# Tuning a nanobody against a Bergeyella immunity protein

The target is the Immunity protein 40 domain-containing protein from Bergeyella zoohelcum.

Target sequence: MKRIEQLKDIKSISLVNYGVNNIAFNIQDIKKVLNILKRLNIAVKGGDIWIMRNGELHLTYDNWFCDQLENEMYLMYVERSIEKTQTYIDNYPLDDHAYVEIVI

Starting nanobody, numbered sequentially along the chain: QVQLQESGGGLVQPGGSLRLSCAASGSPFIFDLMGWYRQAPGKQREQVATILTNGVAGYADSVKGRFTISRDNAKNTVYLQMNSLKPEDTAVYYCNALLDSFYQPDTQSWGQGTQVTVSS

Predicted starting complex, target first:
Amino acid sequence: MKRIEQLKDIKSISLVNYGVNNIAFNIQDIKKVLNILKRLNIAVKGGDIWIMRNGELHLTYDNWFCDQLENEMYLMYVERSIEKTQTYIDNYPLDDHAYVEIVI
Amino acid sequence: QVQLQESGGGLVQPGGSLRLSCAASGSPFIFDLMGWYRQAPGKQREQVATILTNGVAGYADSVKGRFTISRDNAKNTVYLQMNSLKPEDTAVYYCNALLDSFYQPDTQSWGQGTQVTVSS
Repeated sequence: MKRIEQLKDIKSISLVNYGVNNIAFNIQDIKKVLNILKRLNIAVKGGDIWIMRNGELHLTYDNWFCDQLENEMYLMYVERSIEKTQTYIDNYPLDDHAYVEIVI
Repeated sequence: QVQLQESGGGLVQPGGSLRLSCAASGSPFIFDLMGWYRQAPGKQREQVATILTNGVAGYADSVKGRFTISRDNAKNTVYLQMNSLKPEDTAVYYCNALLDSFYQPDTQSWGQGTQVTVSS
């Protein structure tokens, strides 16, 4: 996630201070992130939800994953994984303090 | 128990058409992904065409422009219209359906297969 130039204009928070080599986006920005990943043909393997409280992020242990099926065409895996991610996020309770870590 | 029943296979001359159908029973849920795989003798099973609940479809390069996948979500049924058939399309065609679960590993169901033979 951290080395994708097309995401540079979407505000993110580094998770390095929490022991994770990744970044998180506010949940309200995830549709934009997913649209960019789809255009780049980058599948989403899964993700984790974090909650911002008192200036710090806390892992909620709410997560999802989407593994590629045996002999699945990669471009269909991209589409399926993006759709599964969007479904998970759409069903997540609305919270302006929720941040989403995407694993690719 | 999910059961997938294929129909529509058979023998056809090159250039001909067939329409495969696969009806799912035993599930109260609409499958997130439905599709068709095929396996020719001595070859690995390959994905031919798949379709998501929202209608987004994908095709193997070898069938693009000749095959069309569609689905009827109310009937939990997937269709494969196969036009301009070639001898290399000869294979057993398997219906596949996937439920993406957030609580359990993804569950795939497979049909028994239907033979498609394209021969002069």

Every structure and binding outcome here is computed, not measured.

## 1. S101Q/D106E

In the binder's CDR3, S101 grazes target K84, while D106 forms salt bridges with target R80 and K84. Would S101Q/D106E leave binding unaffected?

Prediction: Yes, essentially unaffected. Q101 finds no steady contact and the longer E106 loses the bridges, but binder Y103 gains a hydrogen bond to target Y88, which may compensate. The starting design remains the incumbent.

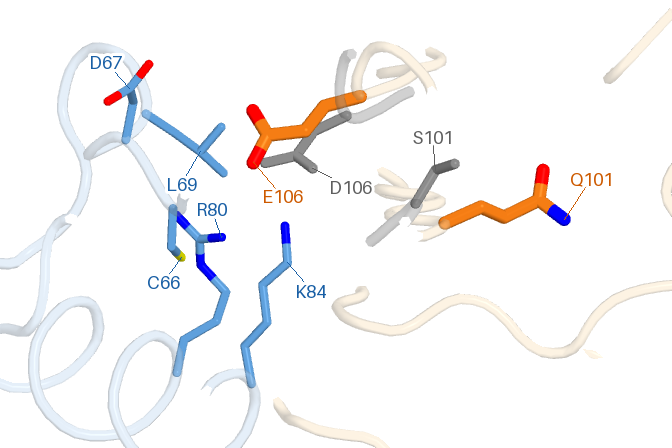
S101Q/D106E near target D67, L69, R80 and K84, with old side chains gray, new ones orange and target residues blue. Each close-up shows one of several predicted models, with close polar atoms joined by dashes; a bond that most other predictions lack is treated as absent in the text.

## 2. L33Y/Y59S

Binder L33 in CDR1 rests against target R80, and Y59 in CDR2 skims target M73. Is L33Y/Y59S an improvement?

Prediction: No, binding is neither better nor worse. Y33 only brushes target L69, S59 still skims M73, and binder T50 picks up target M76. These look like minor trades, and neither mutation is kept.

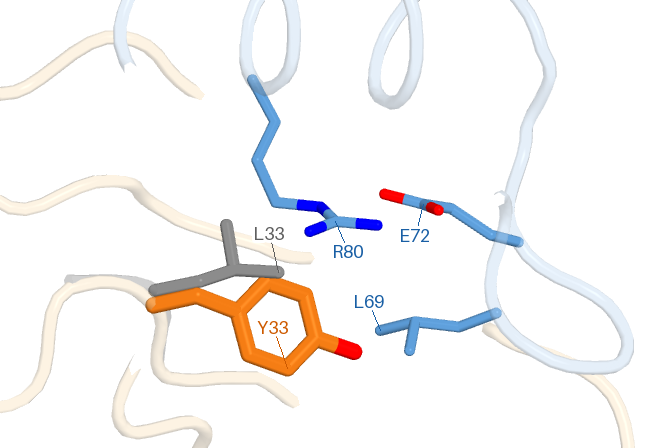
L33Y with target L69, E72 and R80.

## 3. V56I/D100W

V56 in CDR2 lies against target E79. D100 in CDR3 forms a salt bridge with target R80 and leans on K84. How does V56I/D100W alter the interaction?

Prediction: It is enhanced. I56 reaches target E83 as well as E79, and W100 spreads over E83, K84 and T87. Charged side chains have nonpolar stems, and covering them may outweigh the lost bridge, though neither mutation can take sole credit. This candidate becomes the incumbent.

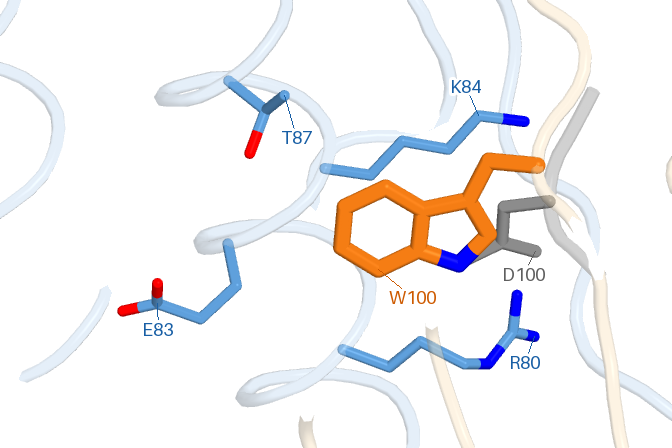
D100W with target R80, E83, K84 and T87.

## 4. S101N

Binder S101 now hydrogen-bonds to target K84 through its backbone. Does S101N enhance binding?

Prediction: Yes, it enhances binding. N101 keeps that bond, while binder I56 slips off target E83. The contacts do not explain the gain, although asparagine might suit the loop's shape. S101N joins the incumbent.

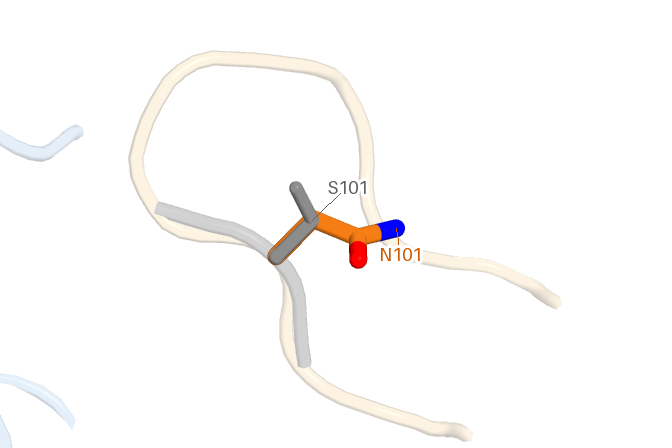
S101N, with no target residue close enough to be drawn.

## 5. L98Q/D106E

L98 in CDR3 nestles against target L69 and R80, and binder D106 pairs with R80 and K84. Suppose L98Q/D106E were introduced: what would happen?

Prediction: Binding would probably weaken sharply. The model cannot place this candidate reliably, so its contacts are unknown. Since D106E was tolerated in candidate 1, suspicion falls on putting a polar amide into leucine's nonpolar contact. The incumbent stays.

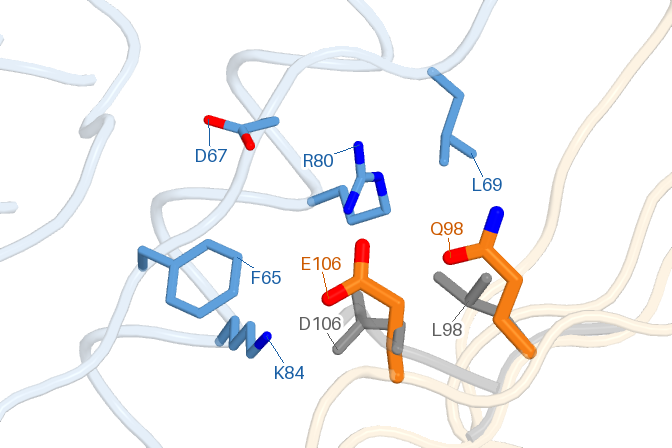
L98Q/D106E laid onto the earlier design's pose, near target F65, L69, R80 and K84.

## 6. W100F/Q104G

Binder W100 covers target R80, E83, K84 and T87, while Q104, also in CDR3, grazes target F65. Is binding gained or reduced with W100F/Q104G?

Prediction: Gained. F100 covers the same residues with a smaller ring, and G104 lightly touches F65 and K84. Binder F102 trades target W64 for T87, Y103 leaves target N63, and Q108 regains target L69. The smaller ring or glycine's freedom may let the loop settle better. Both mutations are carried forward.

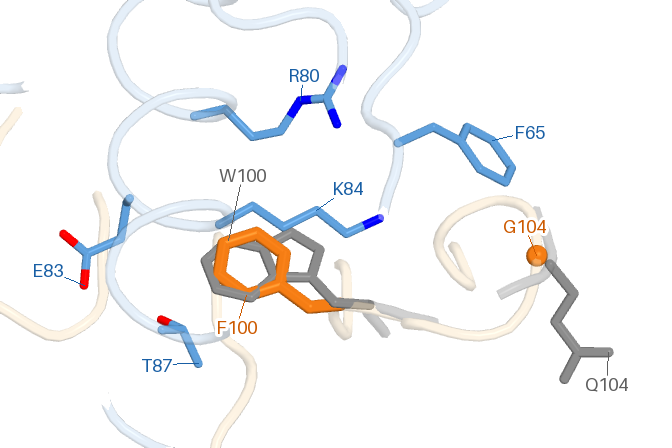
W100F/Q104G with target F65, R80, E83, K84 and T87.

## 7. L33E/T53S

Binder L33 now only brushes target R80, and T53 in CDR2 has no lasting contact. Is it true that L33E/T53S would leave binding unaffected?

Prediction: Yes, essentially unaffected. E33 forms a salt bridge with R80 but also approaches the negative target E72, so attraction and repulsion may cancel. S53 remains uninvolved, and the incumbent stands.

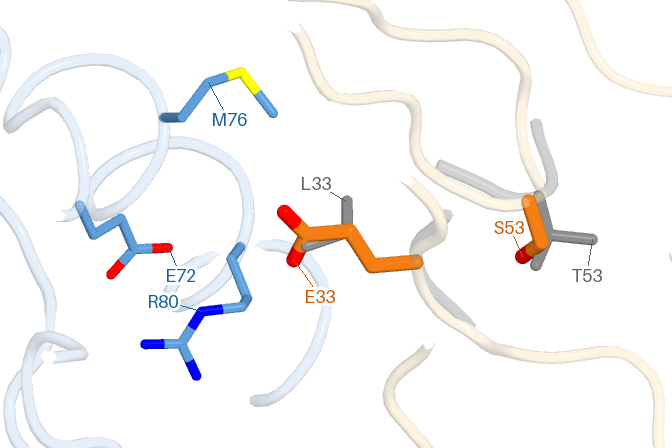
L33E/T53S with target E72, M76 and R80.

## 8. P105G/Q108E

In CDR3, P105 skims target F65 and Q108 rests on target L69. Does P105G/Q108E represent an improvement?

Prediction: No, a large regression. G105 still skims F65, E108 nearly loses L69, and binder L52 shifts from target E83 to R80. Removing proline may loosen the loop, and a charge may be a poor neighbor for leucine. Neither mutation is kept.

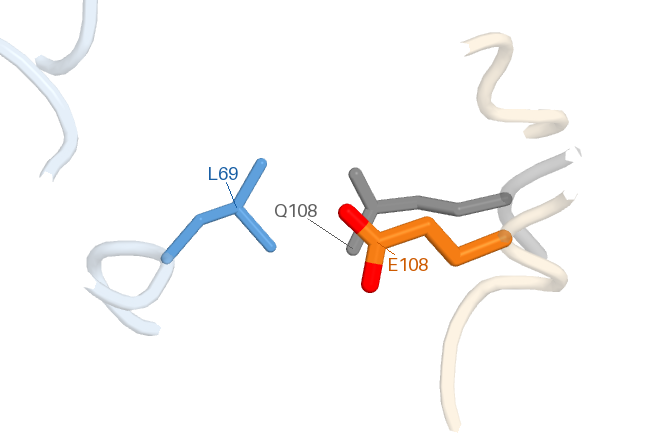
Q108E beside target L69.

## 9. N54S/Q108E

N54 in CDR2 hydrogen-bonds to target E83, and binder Q108 sits against target L69. How does N54S/Q108E change the interaction?

Prediction: It is diminished. S54 preserves the hydrogen bond, but E108 again pulls back from L69. That makes Q108E the likelier cause, without clearing N54S. The incumbent holds.

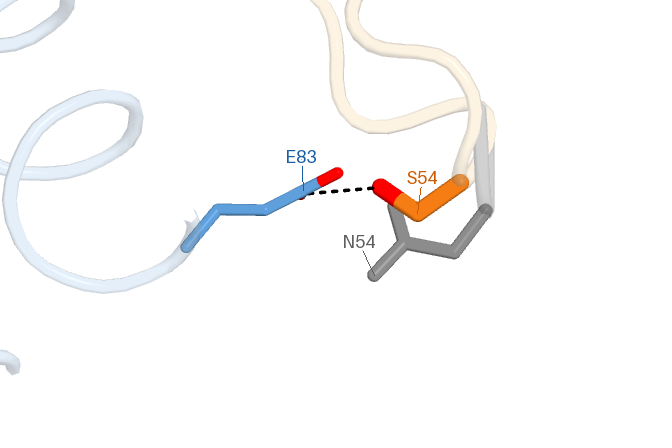
N54S beside target E83.

## 10. L33E/Q108E

Binder L33 lies at the edge of target R80, and Q108 contacts target L69. Does L33E/Q108E enhance binding?

Prediction: No, it greatly reduces binding. E33 sits near target E72 and touches R80 without a salt bridge, while E108 has little hold on L69. Extra negative charge probably suits this acid-rich surface poorly. The candidate is dropped.

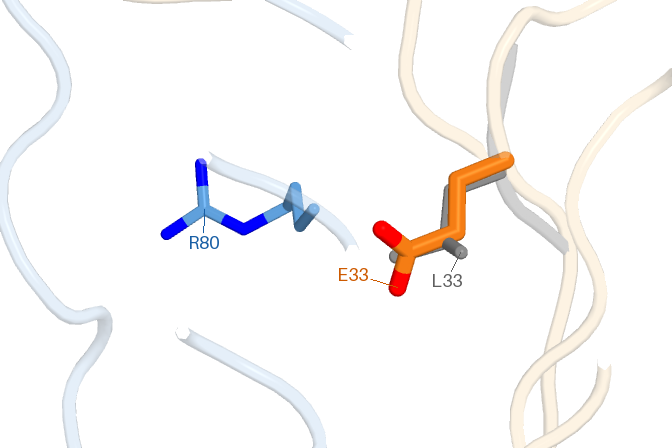
L33E beside target R80.

## 11. L33E/P105G

Binder L33 and P105 make only glancing contacts, with target R80 and F65 respectively. What would happen to binding with L33E/P105G?

Prediction: It would probably weaken. E33 faces the like charge of target E72 with no bridge to offset it, and G105 still grazes F65. Repulsion, a floppier CDR3 or both could be responsible. The incumbent is unchanged.

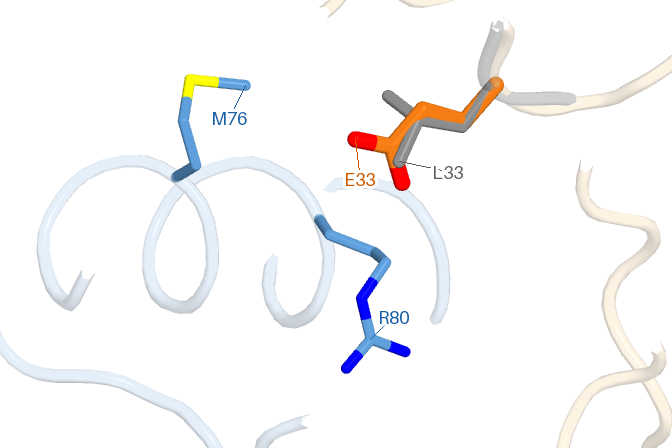
L33E with target M76 and R80.

## 12. N54S/P105G

Binder N54 donates a hydrogen bond to target E83, and P105 lightly touches target F65. Is binding gained or reduced with N54S/P105G?

Prediction: Reduced, by a wide margin. The shorter S54 loses the bond this time, while G105 keeps its light contact. Every P105G candidate has fallen behind, hinting that proline matters for loop shape more than for contact. The incumbent stays.

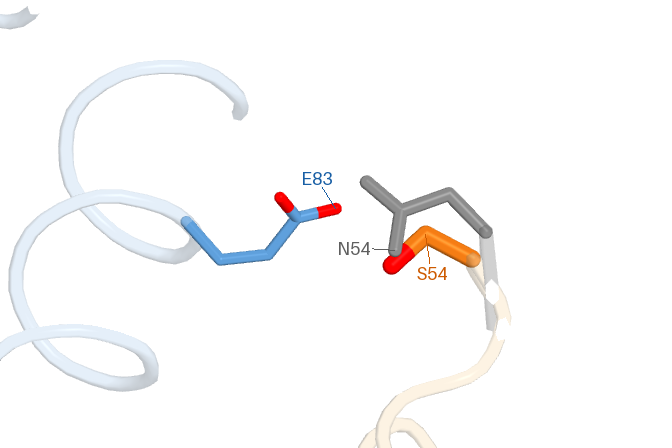
N54S near target E83.

## 13. L98V/Q108E

Binder L98 and Q108 both lean on target L69, and L98 also reaches target R80. Would L98V/Q108E leave binding unaffected?

Prediction: No, binding would drop. V98 loses R80 and scarcely reaches L69, suggesting valine is too short. E108 retains L69 here, so any cost it carries may come from its charge. Neither mutation is adopted.

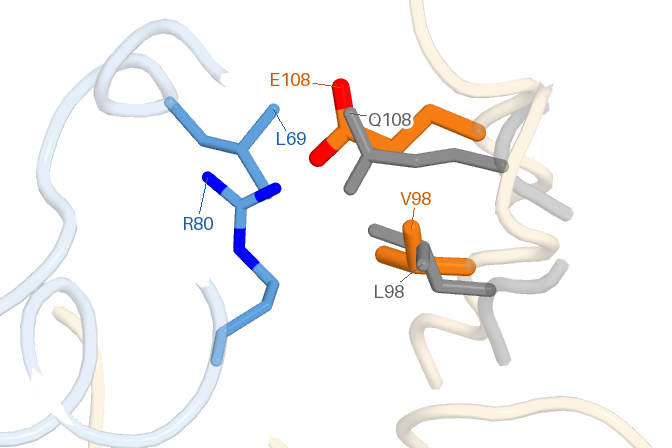
L98V/Q108E with target L69 and R80.

## 14. I56V/D106S

Binder I56 rests on target E79, and D106 makes salt bridges with target R80 and K84. Is I56V/D106S an improvement?

Prediction: No, a severe regression. No trustworthy docked arrangement emerges. The starting design managed with valine at 56, so the loss of negative charge at 106 is the stronger suspect. The incumbent remains.

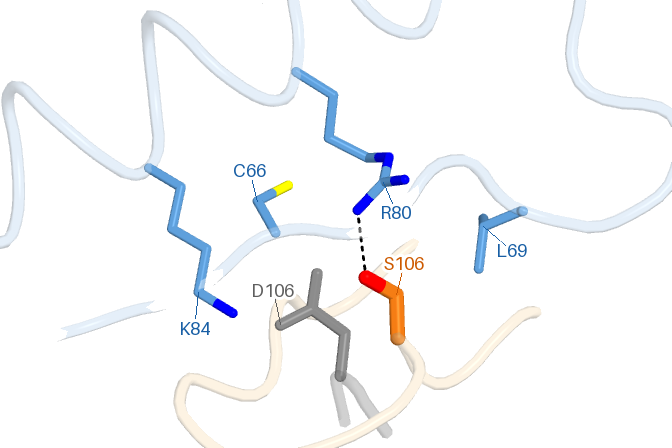
D106S with target C66, L69, R80 and K84.

## 15. F100Y

Binder F100 lies across target R80, E83, K84 and T87. How does F100Y, which adds only a hydroxyl, alter the interaction?

Prediction: It is diminished. Y100 hydrogen-bonds to E83 but leaves T87. Binder N54 loses its own bond to E83, and Q108 loses target L69. The hydroxyl seems to compete for a partner already in use, at the expense of packing. F100 stays.

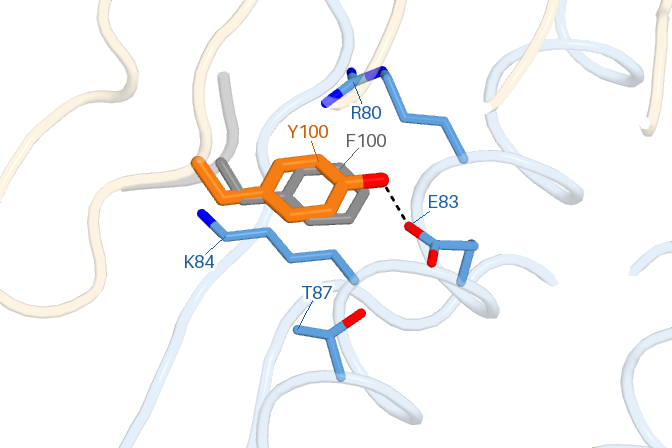
F100Y with target R80, E83, K84 and T87.

## 16. F100M/D106E

Binder F100 spans target R80, E83, K84 and T87, while D106 pairs with R80 and K84. Does F100M/D106E enhance binding?

Prediction: No, it reduces binding substantially. E106 keeps the salt bridges, but M100 holds only K84. Binder F102 gains contact with target W64 and a backbone hydrogen bond with F65, apparently too little to compensate. Losing the broad ring is the likelier cause, and the incumbent stands.

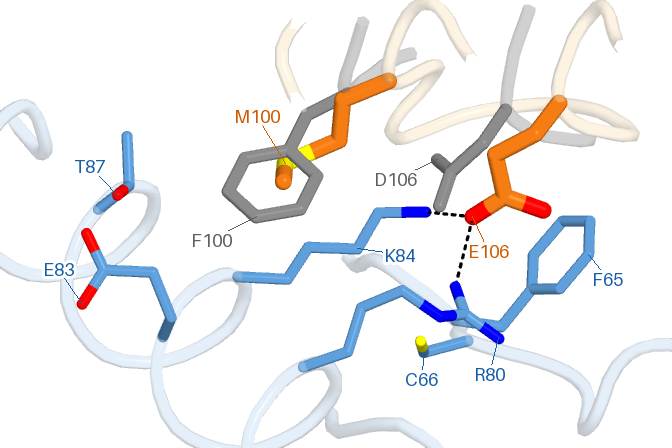
F100M/D106E with target F65, R80, E83, K84 and T87.

## What this target wants

The best design is candidate 6, carrying V56I/D100F/S101N/Q104G. It is predicted to bind far better than the start, with a confidently modelled interface.

Final sequence: QVQLQESGGGLVQPGGSLRLSCAASGSPFIFDLMGWYRQAPGKQREQVATILTNGIAGYADSVKGRFTISRDNAKNTVYLQMNSLKPEDTAVYYCNALLFNFYGPDTQSWGQGTQVTVSS

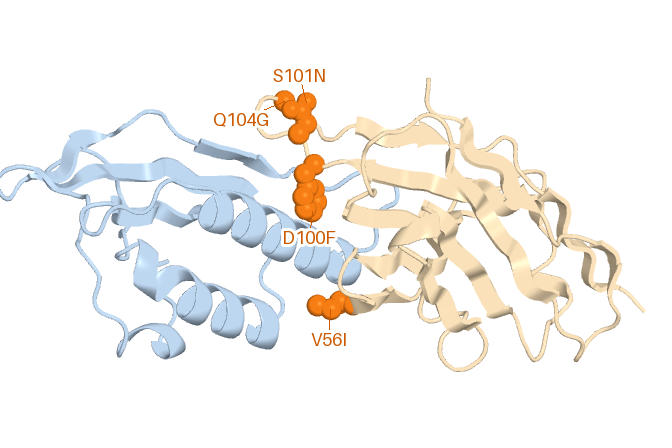
The final complex, with the target pale blue, the binder pale orange and side chains that differ from the start as orange spheres.

The predictions favor covering the target's helical residues from E79 to Y88 with nonpolar side chains. Binder F100 and F102 supply aromatic rings, while L52 and I56 lie over the acidic end. Phenylalanine beats tyrosine at 100, and asparagine beats serine at 101. A full-length leucine at 98 appears to suit target L69 and R80.

The favored polar contacts are an acid at binder 106 facing target R80 and K84, and N54 bonding to target E83. Framework R45 and Q47, never varied, add hydrogen bonds to target N71 and M73.

The predictions also favor keeping binder P105 and a neutral Q108, and avoiding a shorter or polar residue at 98, methionine at 100 or serine at 106, though this evidence comes from paired mutations. An acid at binder 33 brings no predicted gain, probably because target E72 lies so close.